# Editing a minibinder against a FeoC domain protein from Sutterella

The surface covered by this binder is mostly helical, with methionines and threonines lying among charged glutamate, arginine and lysine side chains. It belongs to a transcriptional regulator HTH-type FeoC domain-containing protein from Sutterella sp. AM11-39, and the sequence shown may be just one domain of it.

Target sequence: MSLLMDIQDYLRRYGTATQPELAQQFRTTFEMVEMVAETLRTKGKVRFTKVLPACASGACSGSCAQTPKHDEGKRVPVRVYEWIGTKP

Starting binder, 81 residues: SDEEAERRYLRIISRFLPDAAPEEKREIARGLLKVAKSGDKKALRKAMRPLRRIAKKKPGLSASADQIAQLLADIFADDNQ

All structures and binding outcomes described here were computed, and none was measured.

At the start, the binder's first helix lay along target residues Glu31 to Thr39. Its second helix reached the target's Met35 and Thr42, and its fourth met Ser2, Leu4, Met35, Thr39 and Lys43. Every edit was made in the binder, and each design was built on the running best and compared with it.

## Isoleucine 12 to threonine, alanine 36 to proline

This design underperformed the starting binder in silico and was dropped. In helix 1, Ile12 had rested on the target's Glu34 and Met35, whereas the smaller, polar threonine met Glu31 and Met35. In helix 2, proline extended position 36's contact from target Thr42 to Thr39 and Lys43. However, binder Tyr9 and Leu32 left Met35, and Arg15 lost its salt bridge to Glu34. Either reduced nonpolar cover or a helix distorted by proline could have been responsible.

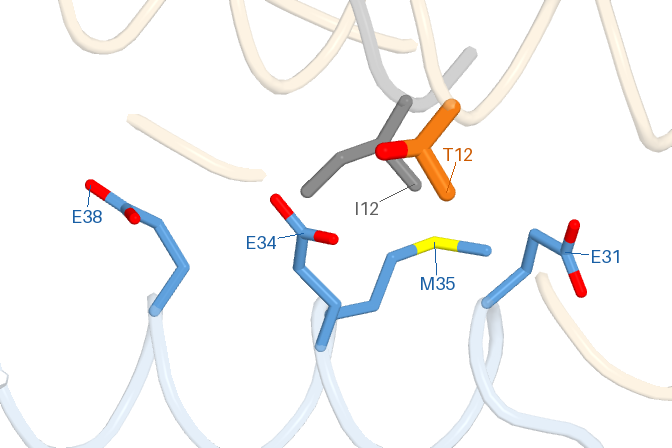
Isoleucine 12 to threonine near target Glu31, Glu34, Met35 and Glu38, with the old side chain gray, the new one orange and the target's residues blue. Throughout, dashed lines are the polar contacts of just the one model drawn; a bond that most other predictions lack is treated as absent in the text.

## Lysine 37 to leucine, glutamine 67 to methionine

In silico, these edits roughly matched the running best, and neither was kept. Leucine in helix 2 leaned on target Thr42 as lysine had, suggesting that this contact needed no charge. In helix 4, Gln67 had only grazed target Met32, while methionine settled against it, as did binder Leu71. The added contact brought no evident gain.

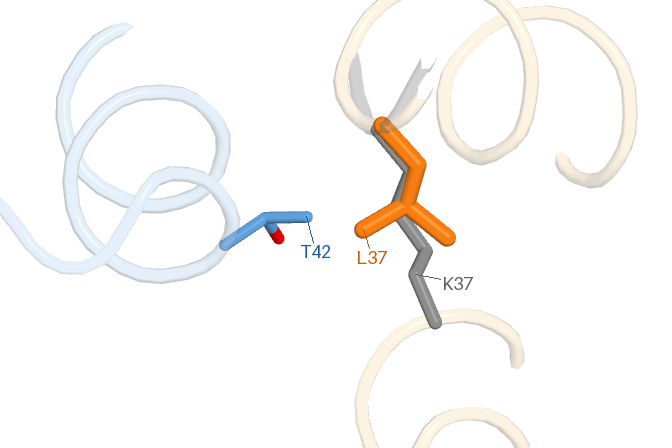
Lysine 37 to leucine beside target Thr42.

## Phenylalanine 16 to methionine, alanine 21 to aspartate

The pair outperformed the starting binder in silico by a large margin and became the running best. Phe16, in helix 1, had covered the target's Glu31, Met32 and Met35. Methionine kept Glu31 and Met32, and binder Leu71 gained contact with Met32 and Val36. A flexible chain replacing a rigid ring may have let helix 4 seat better. Loop position 21 had no lasting target contact before or after, although a contribution from aspartate could not be excluded.

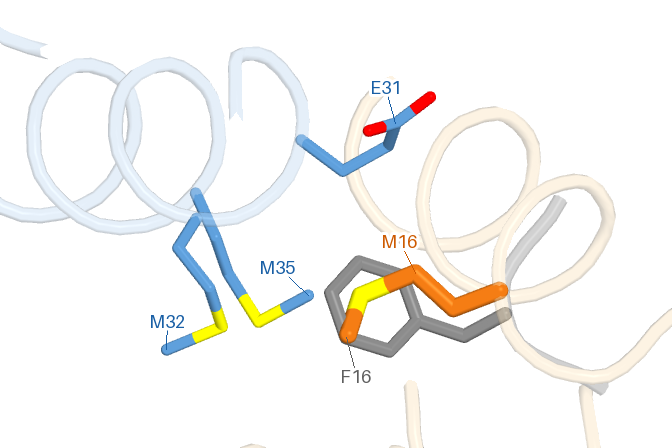
Phenylalanine 16 to methionine with target Glu31, Met32 and Met35.

## Leucine 33 to phenylalanine, alanine 36 to arginine

These helix 2 edits underperformed in silico and were set aside. Leu33 had brushed target Thr42, but phenylalanine found no steady partner. Ala36 had touched Thr42 and hydrogen-bonded through its backbone to target Lys43. Arginine hydrogen-bonded to Thr42 instead and lay against Lys43, bringing positive charges together. Binder Tyr9 also lost Met35 and its bond to the Thr39 backbone. Repulsion or crowding may have outweighed a new salt bridge from binder Arg8 to target Glu38.

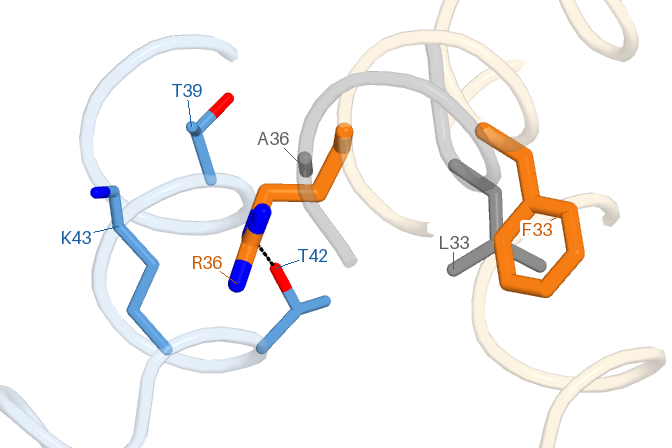
Alanine 36 to arginine and leucine 33 to phenylalanine near target Thr39, Thr42 and Lys43.

## Leucine 71 to phenylalanine, aspartate 74 to tyrosine

With these rings in helix 4, the design underperformed badly in silico and was discarded. Phe71 retained leucine's contacts with target Met32, Met35 and Val36 and added Thr39. Tyr74 kept aspartate's contact with target Ser2, hydrogen-bonded to it and reached Leu4. Yet binder Tyr9 and Ile68 came off Met35, and Met16 came off Met32. The bulkier residues seem to have gained contacts at their neighbours' expense.

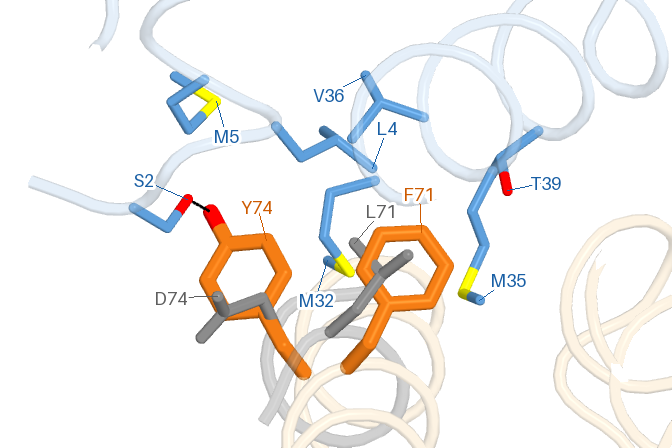
Leucine 71 to phenylalanine and aspartate 74 to tyrosine with target Ser2, Leu4, Met5, Met32, Met35, Val36 and Thr39.

## Isoleucine 12 to leucine, methionine 16 to phenylalanine

A large drop followed: the design underperformed in silico, and the running best stood. Leu12 held the target's Glu34 and Met35 but lost Glu31. The restored Phe16 reached Met35 again, while binder Tyr9 and Leu32 lost it and Leu71 lost Val36. This fitted the idea that a ring at 16 hindered the surrounding packing, though leucine's different branching may also have mattered.

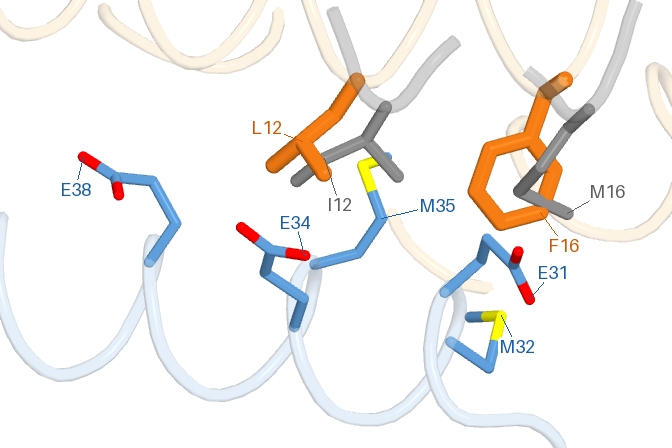
Isoleucine 12 to leucine and methionine 16 to phenylalanine with target Glu31, Met32, Glu34, Met35 and Glu38.

## Arginine 8 to glutamate, isoleucine 68 to proline

This combination also underperformed heavily in silico and was not kept. Arg8, in helix 1, had lain against target Glu38, near the like-charged Arg41. Glutamate put a negative charge beside Glu38 instead. Pro68 gave up isoleucine's contact with target Met35 and, lacking a backbone amide hydrogen, may have disturbed helix 4. Binder Lys37 and Asp78 also lost Thr42 and Leu4, respectively.

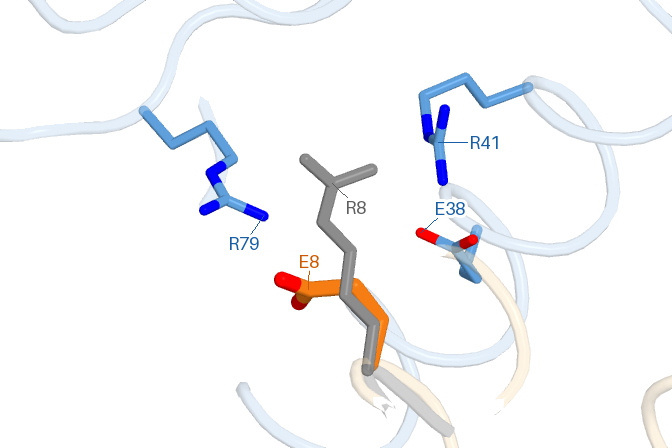
Arginine 8 to glutamate near target Glu38, Arg41 and Arg79.

## Arginine 11 to lysine, isoleucine 12 to arginine

The running best stayed, because these helix 1 edits underperformed it in silico. Position 11 had no steady target contact in either form. Arg12 touched the target's Glu31, Glu34 and Met35, as isoleucine had, but formed no salt bridge. Binder Met16 gained Met35, while Arg15 lost its pairing with Glu34, Leu32 lost Met35 and Leu71 lost Val36. A charged group was perhaps ill suited to the edge of this nonpolar cluster.

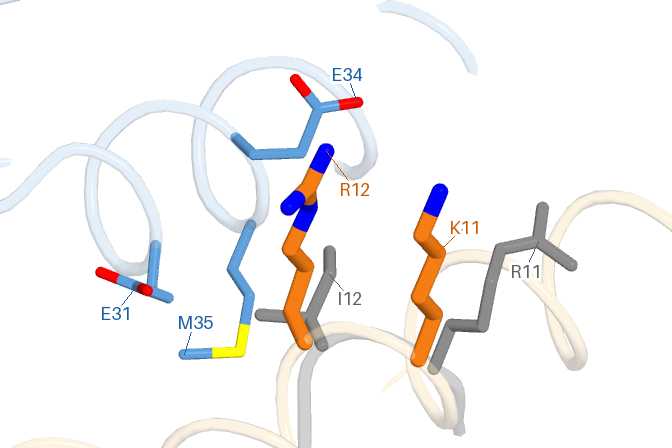
Isoleucine 12 to arginine and arginine 11 to lysine near target Glu31, Glu34 and Met35.

## Lysine 56 to arginine, glutamine 67 to methionine

The design drew level with the running best in silico and did not replace it. Position 56, in helix 3, stayed positive and made no lasting target contact. Gln67 by now rested on target Met32, so methionine merely preserved an existing contact.

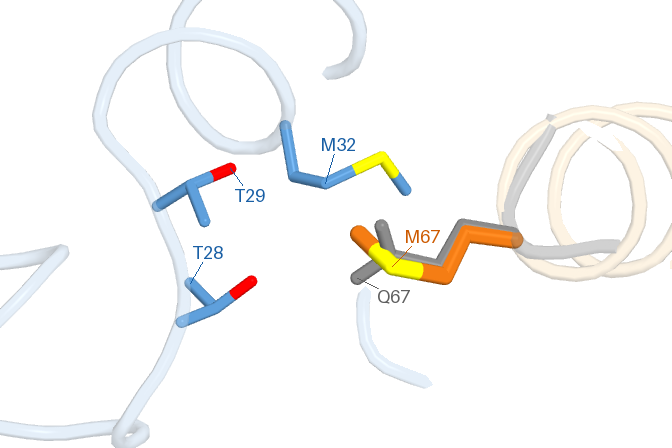
Glutamine 67 to methionine near target Thr28, Thr29 and Met32.

## Lysine 58 to histidine, glutamine 67 to methionine

Performance in silico was essentially unchanged, and the edits were left behind. Neither lysine nor histidine at loop position 58 engaged the target steadily, and Met67 again took over glutamine's place on target Met32. Binder Arg8 gained a salt bridge to target Glu38 without a clear benefit.

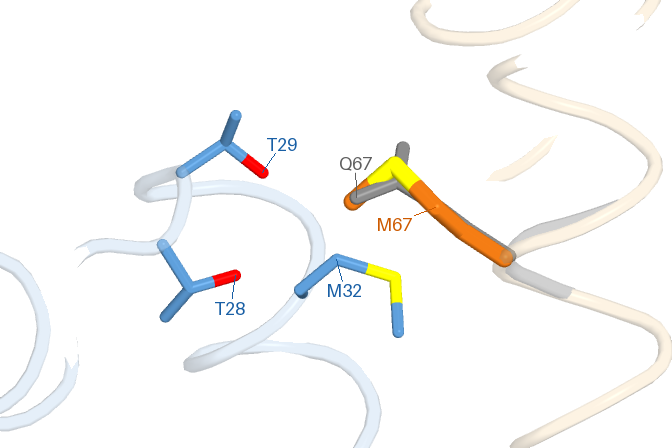
Glutamine 67 to methionine shown with target Thr28, Thr29 and Met32.

## Arginine 8 to phenylalanine, lysine 37 to arginine

Together these underperformed in silico and were rejected. Phe8 spread across the target's Glu34, Glu38 and Phe48, but could not offer arginine's positive charge to the glutamates, a plausible cost. Arg37 kept lysine's contact with target Thr42. Around target Met35, binder Met16 gained contact and Leu32 lost it.

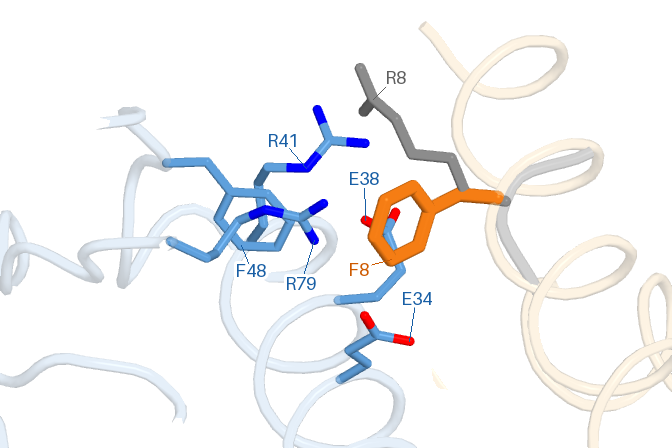
Arginine 8 to phenylalanine with target Glu34, Glu38, Arg41, Phe48 and Arg79.

## Glutamine 67 to methionine, aspartate 79 to threonine

This design outperformed the running best in silico, and both helix 4 edits were carried forward. Position 67 stayed on target Met32. Thr79 replaced aspartate's salt bridge to target Lys43 with a hydrogen bond, and binder Arg8 paired with target Glu38. Since the earlier designs with Met67 had made little difference, threonine was the likelier contributor, though it was never tried alone. Binder Asp78 already paired with Lys43, so a neutral partner beside it may have sufficed.

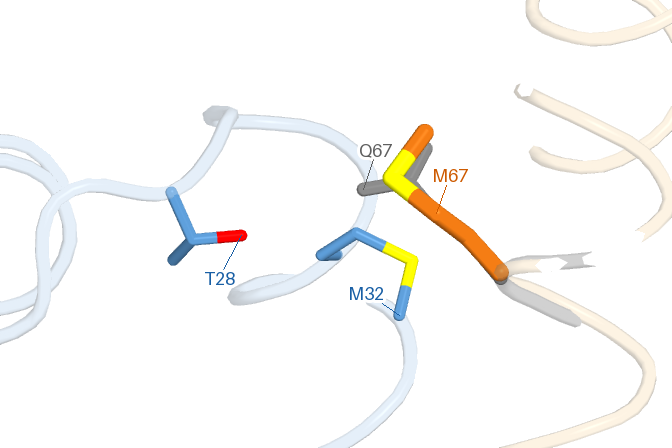
Glutamine 67 to methionine near target Thr28 and Met32.

## Isoleucine 12 to tryptophan, leucine 32 to tryptophan

The double tryptophan design underperformed by a wide margin in silico and was abandoned. Both rings kept contact with target Met35. Trp12 hydrogen-bonded to the target's Glu31 backbone but lost Glu34, and Trp32, in helix 2, hydrogen-bonded to Thr39. Binder Tyr9 lost its own hydrogen bonds to Thr39 and bonded to Thr42 instead, while Met16 left Glu31. The rings probably crowded an already filled space.

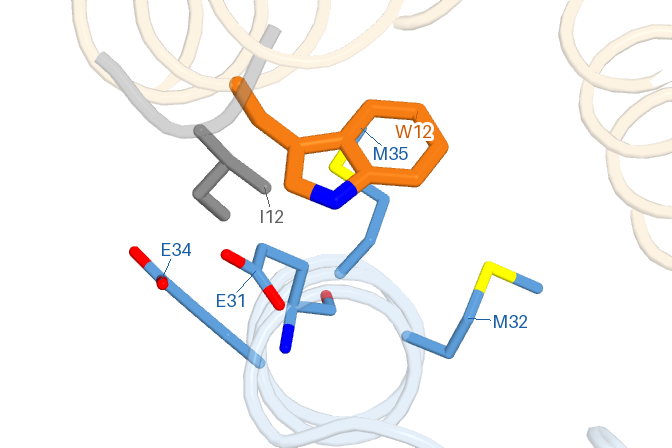
Isoleucine 12 to tryptophan with target Glu31, Met32, Glu34 and Met35.

## Arginine 15 to tyrosine, methionine 16 to tyrosine

In silico, these helix 1 edits underperformed severely, and neither was retained. Arg15 had formed salt bridges with the target's Glu31 and Glu34, whereas tyrosine simply lay against Glu31. Tyr16 stayed on Glu31 and Met35 and hydrogen-bonded to Thr29 and the Met32 backbone, but binder Leu71 lost Met32 and Ile68 lost Met35. Binder Arg11 picked up Glu34, apparently too little to offset the lost charge pairing and packing.

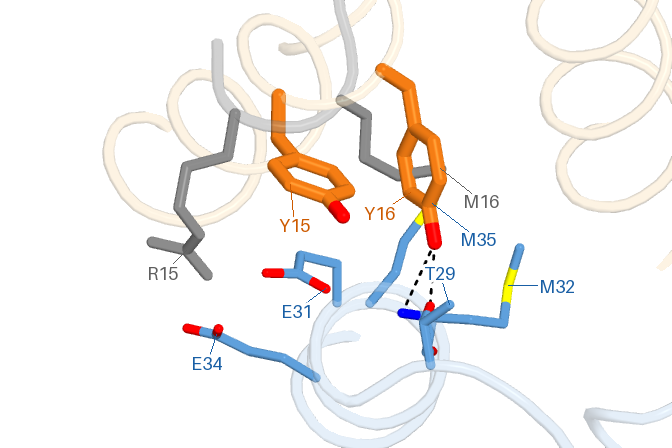
Methionine 16 to tyrosine and arginine 15 to tyrosine with target Thr29, Glu31, Met32, Glu34 and Met35.

## Arginine 8 to tryptophan, aspartate 74 to asparagine

The result underperformed the running best in silico and was dropped. Trp8 still touched target Glu38 but could not form arginine's salt bridge. Asn74 met target Ser2 just as aspartate had, making the lost charge at position 8 the more likely explanation.

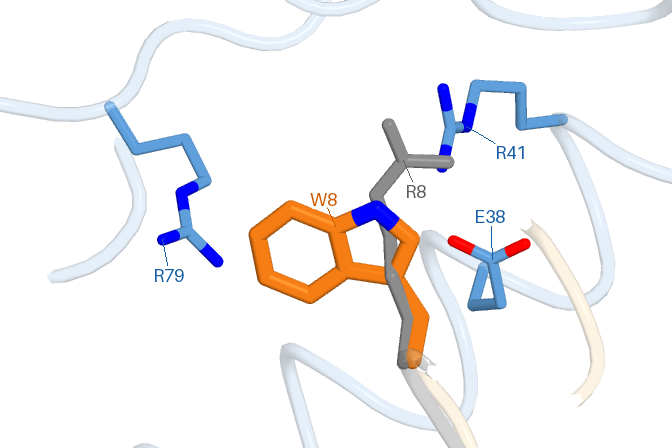
Arginine 8 to tryptophan near target Glu38, Arg41 and Arg79.

## Isoleucine 12 to methionine, aspartate 74 to asparagine

This pair performed on a par with the running best in silico and was not adopted. Met12 preserved isoleucine's contacts with target Glu31, Glu34 and Met35, and Asn74 stayed on Ser2. Binder Arg8 took over the Glu34 salt bridge from Arg15, Ala5 gained target Glu38 and Ile68 lost Met35. Asparagine's apparent tolerance here strengthened the case against Trp8 in the previous design.

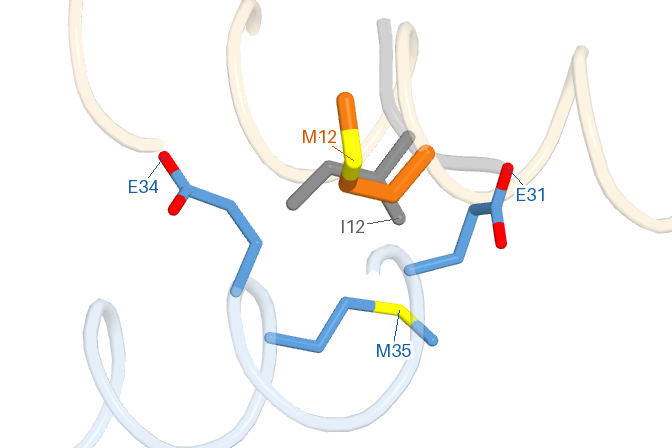
Isoleucine 12 to methionine with target Glu31, Glu34 and Met35.

## Alanine 5 to serine, isoleucine 13 to arginine

These helix 1 edits underperformed drastically in silico and were discarded. Ala5 had only skimmed the target's Glu38 and Thr42, while Ile13 had rested on Met35. The variant could not be placed reliably on the target, so its contacts were unknown. Forcing a charge into the nonpolar cluster was a possible cause, but only a conjecture.

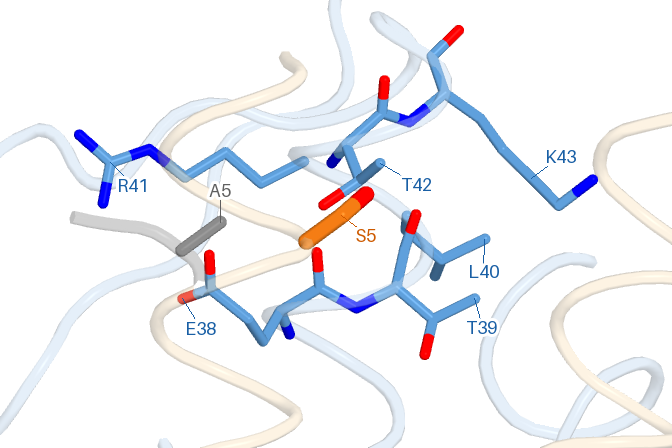
Alanine 5 to serine, with the variant laid onto the earlier design's pose, near target Glu38, Thr39, Leu40, Arg41, Thr42 and Lys43.

## The final design and what the target wants

The best design combined phenylalanine 16 to methionine, alanine 21 to aspartate, glutamine 67 to methionine and aspartate 79 to threonine. It far outperformed the starting binder in silico, and its interface was predicted with confidence.

Final sequence: SDEEAERRYLRIISRMLPDADPEEKREIARGLLKVAKSGDKKALRKAMRPLRRIAKKKPGLSASADMIAQLLADIFADTNQ

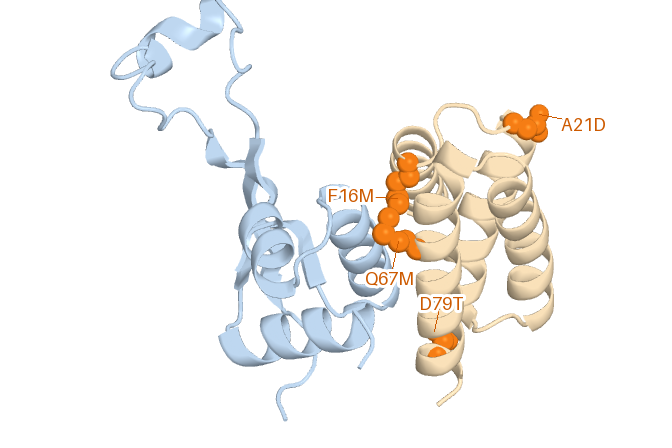
The whole final complex, with the target pale blue, the binder pale orange and the side chains that differ from the start as orange spheres.

The predictions favor a close-fitting nonpolar cluster around the target's Met32, Met35 and Val36, supplied by binder Ile12, Ile13, Met16, Leu32, Ile68 and Leu71. Position 12 accepted isoleucine or methionine, position 16 fared best with methionine, and position 67 could be glutamine or methionine. Binder Tyr9 joined this cluster and hydrogen-bonded to target Thr39, against which Ile75 also rested.

At the rim, they favor arginine at binder positions 8 and 15, facing the target's Glu38, Glu31 and Glu34. Around target Lys43, they favor a small residue at 36, aspartate at 78 and probably threonine at 79.

They disfavor new aromatic rings or charges in the cluster, prolines in the contacting helices and loss of the rim arginines. Because edits came in pairs, these preferences remain inferences, but a new contact repeatedly failed to help when its neighbours lost theirs.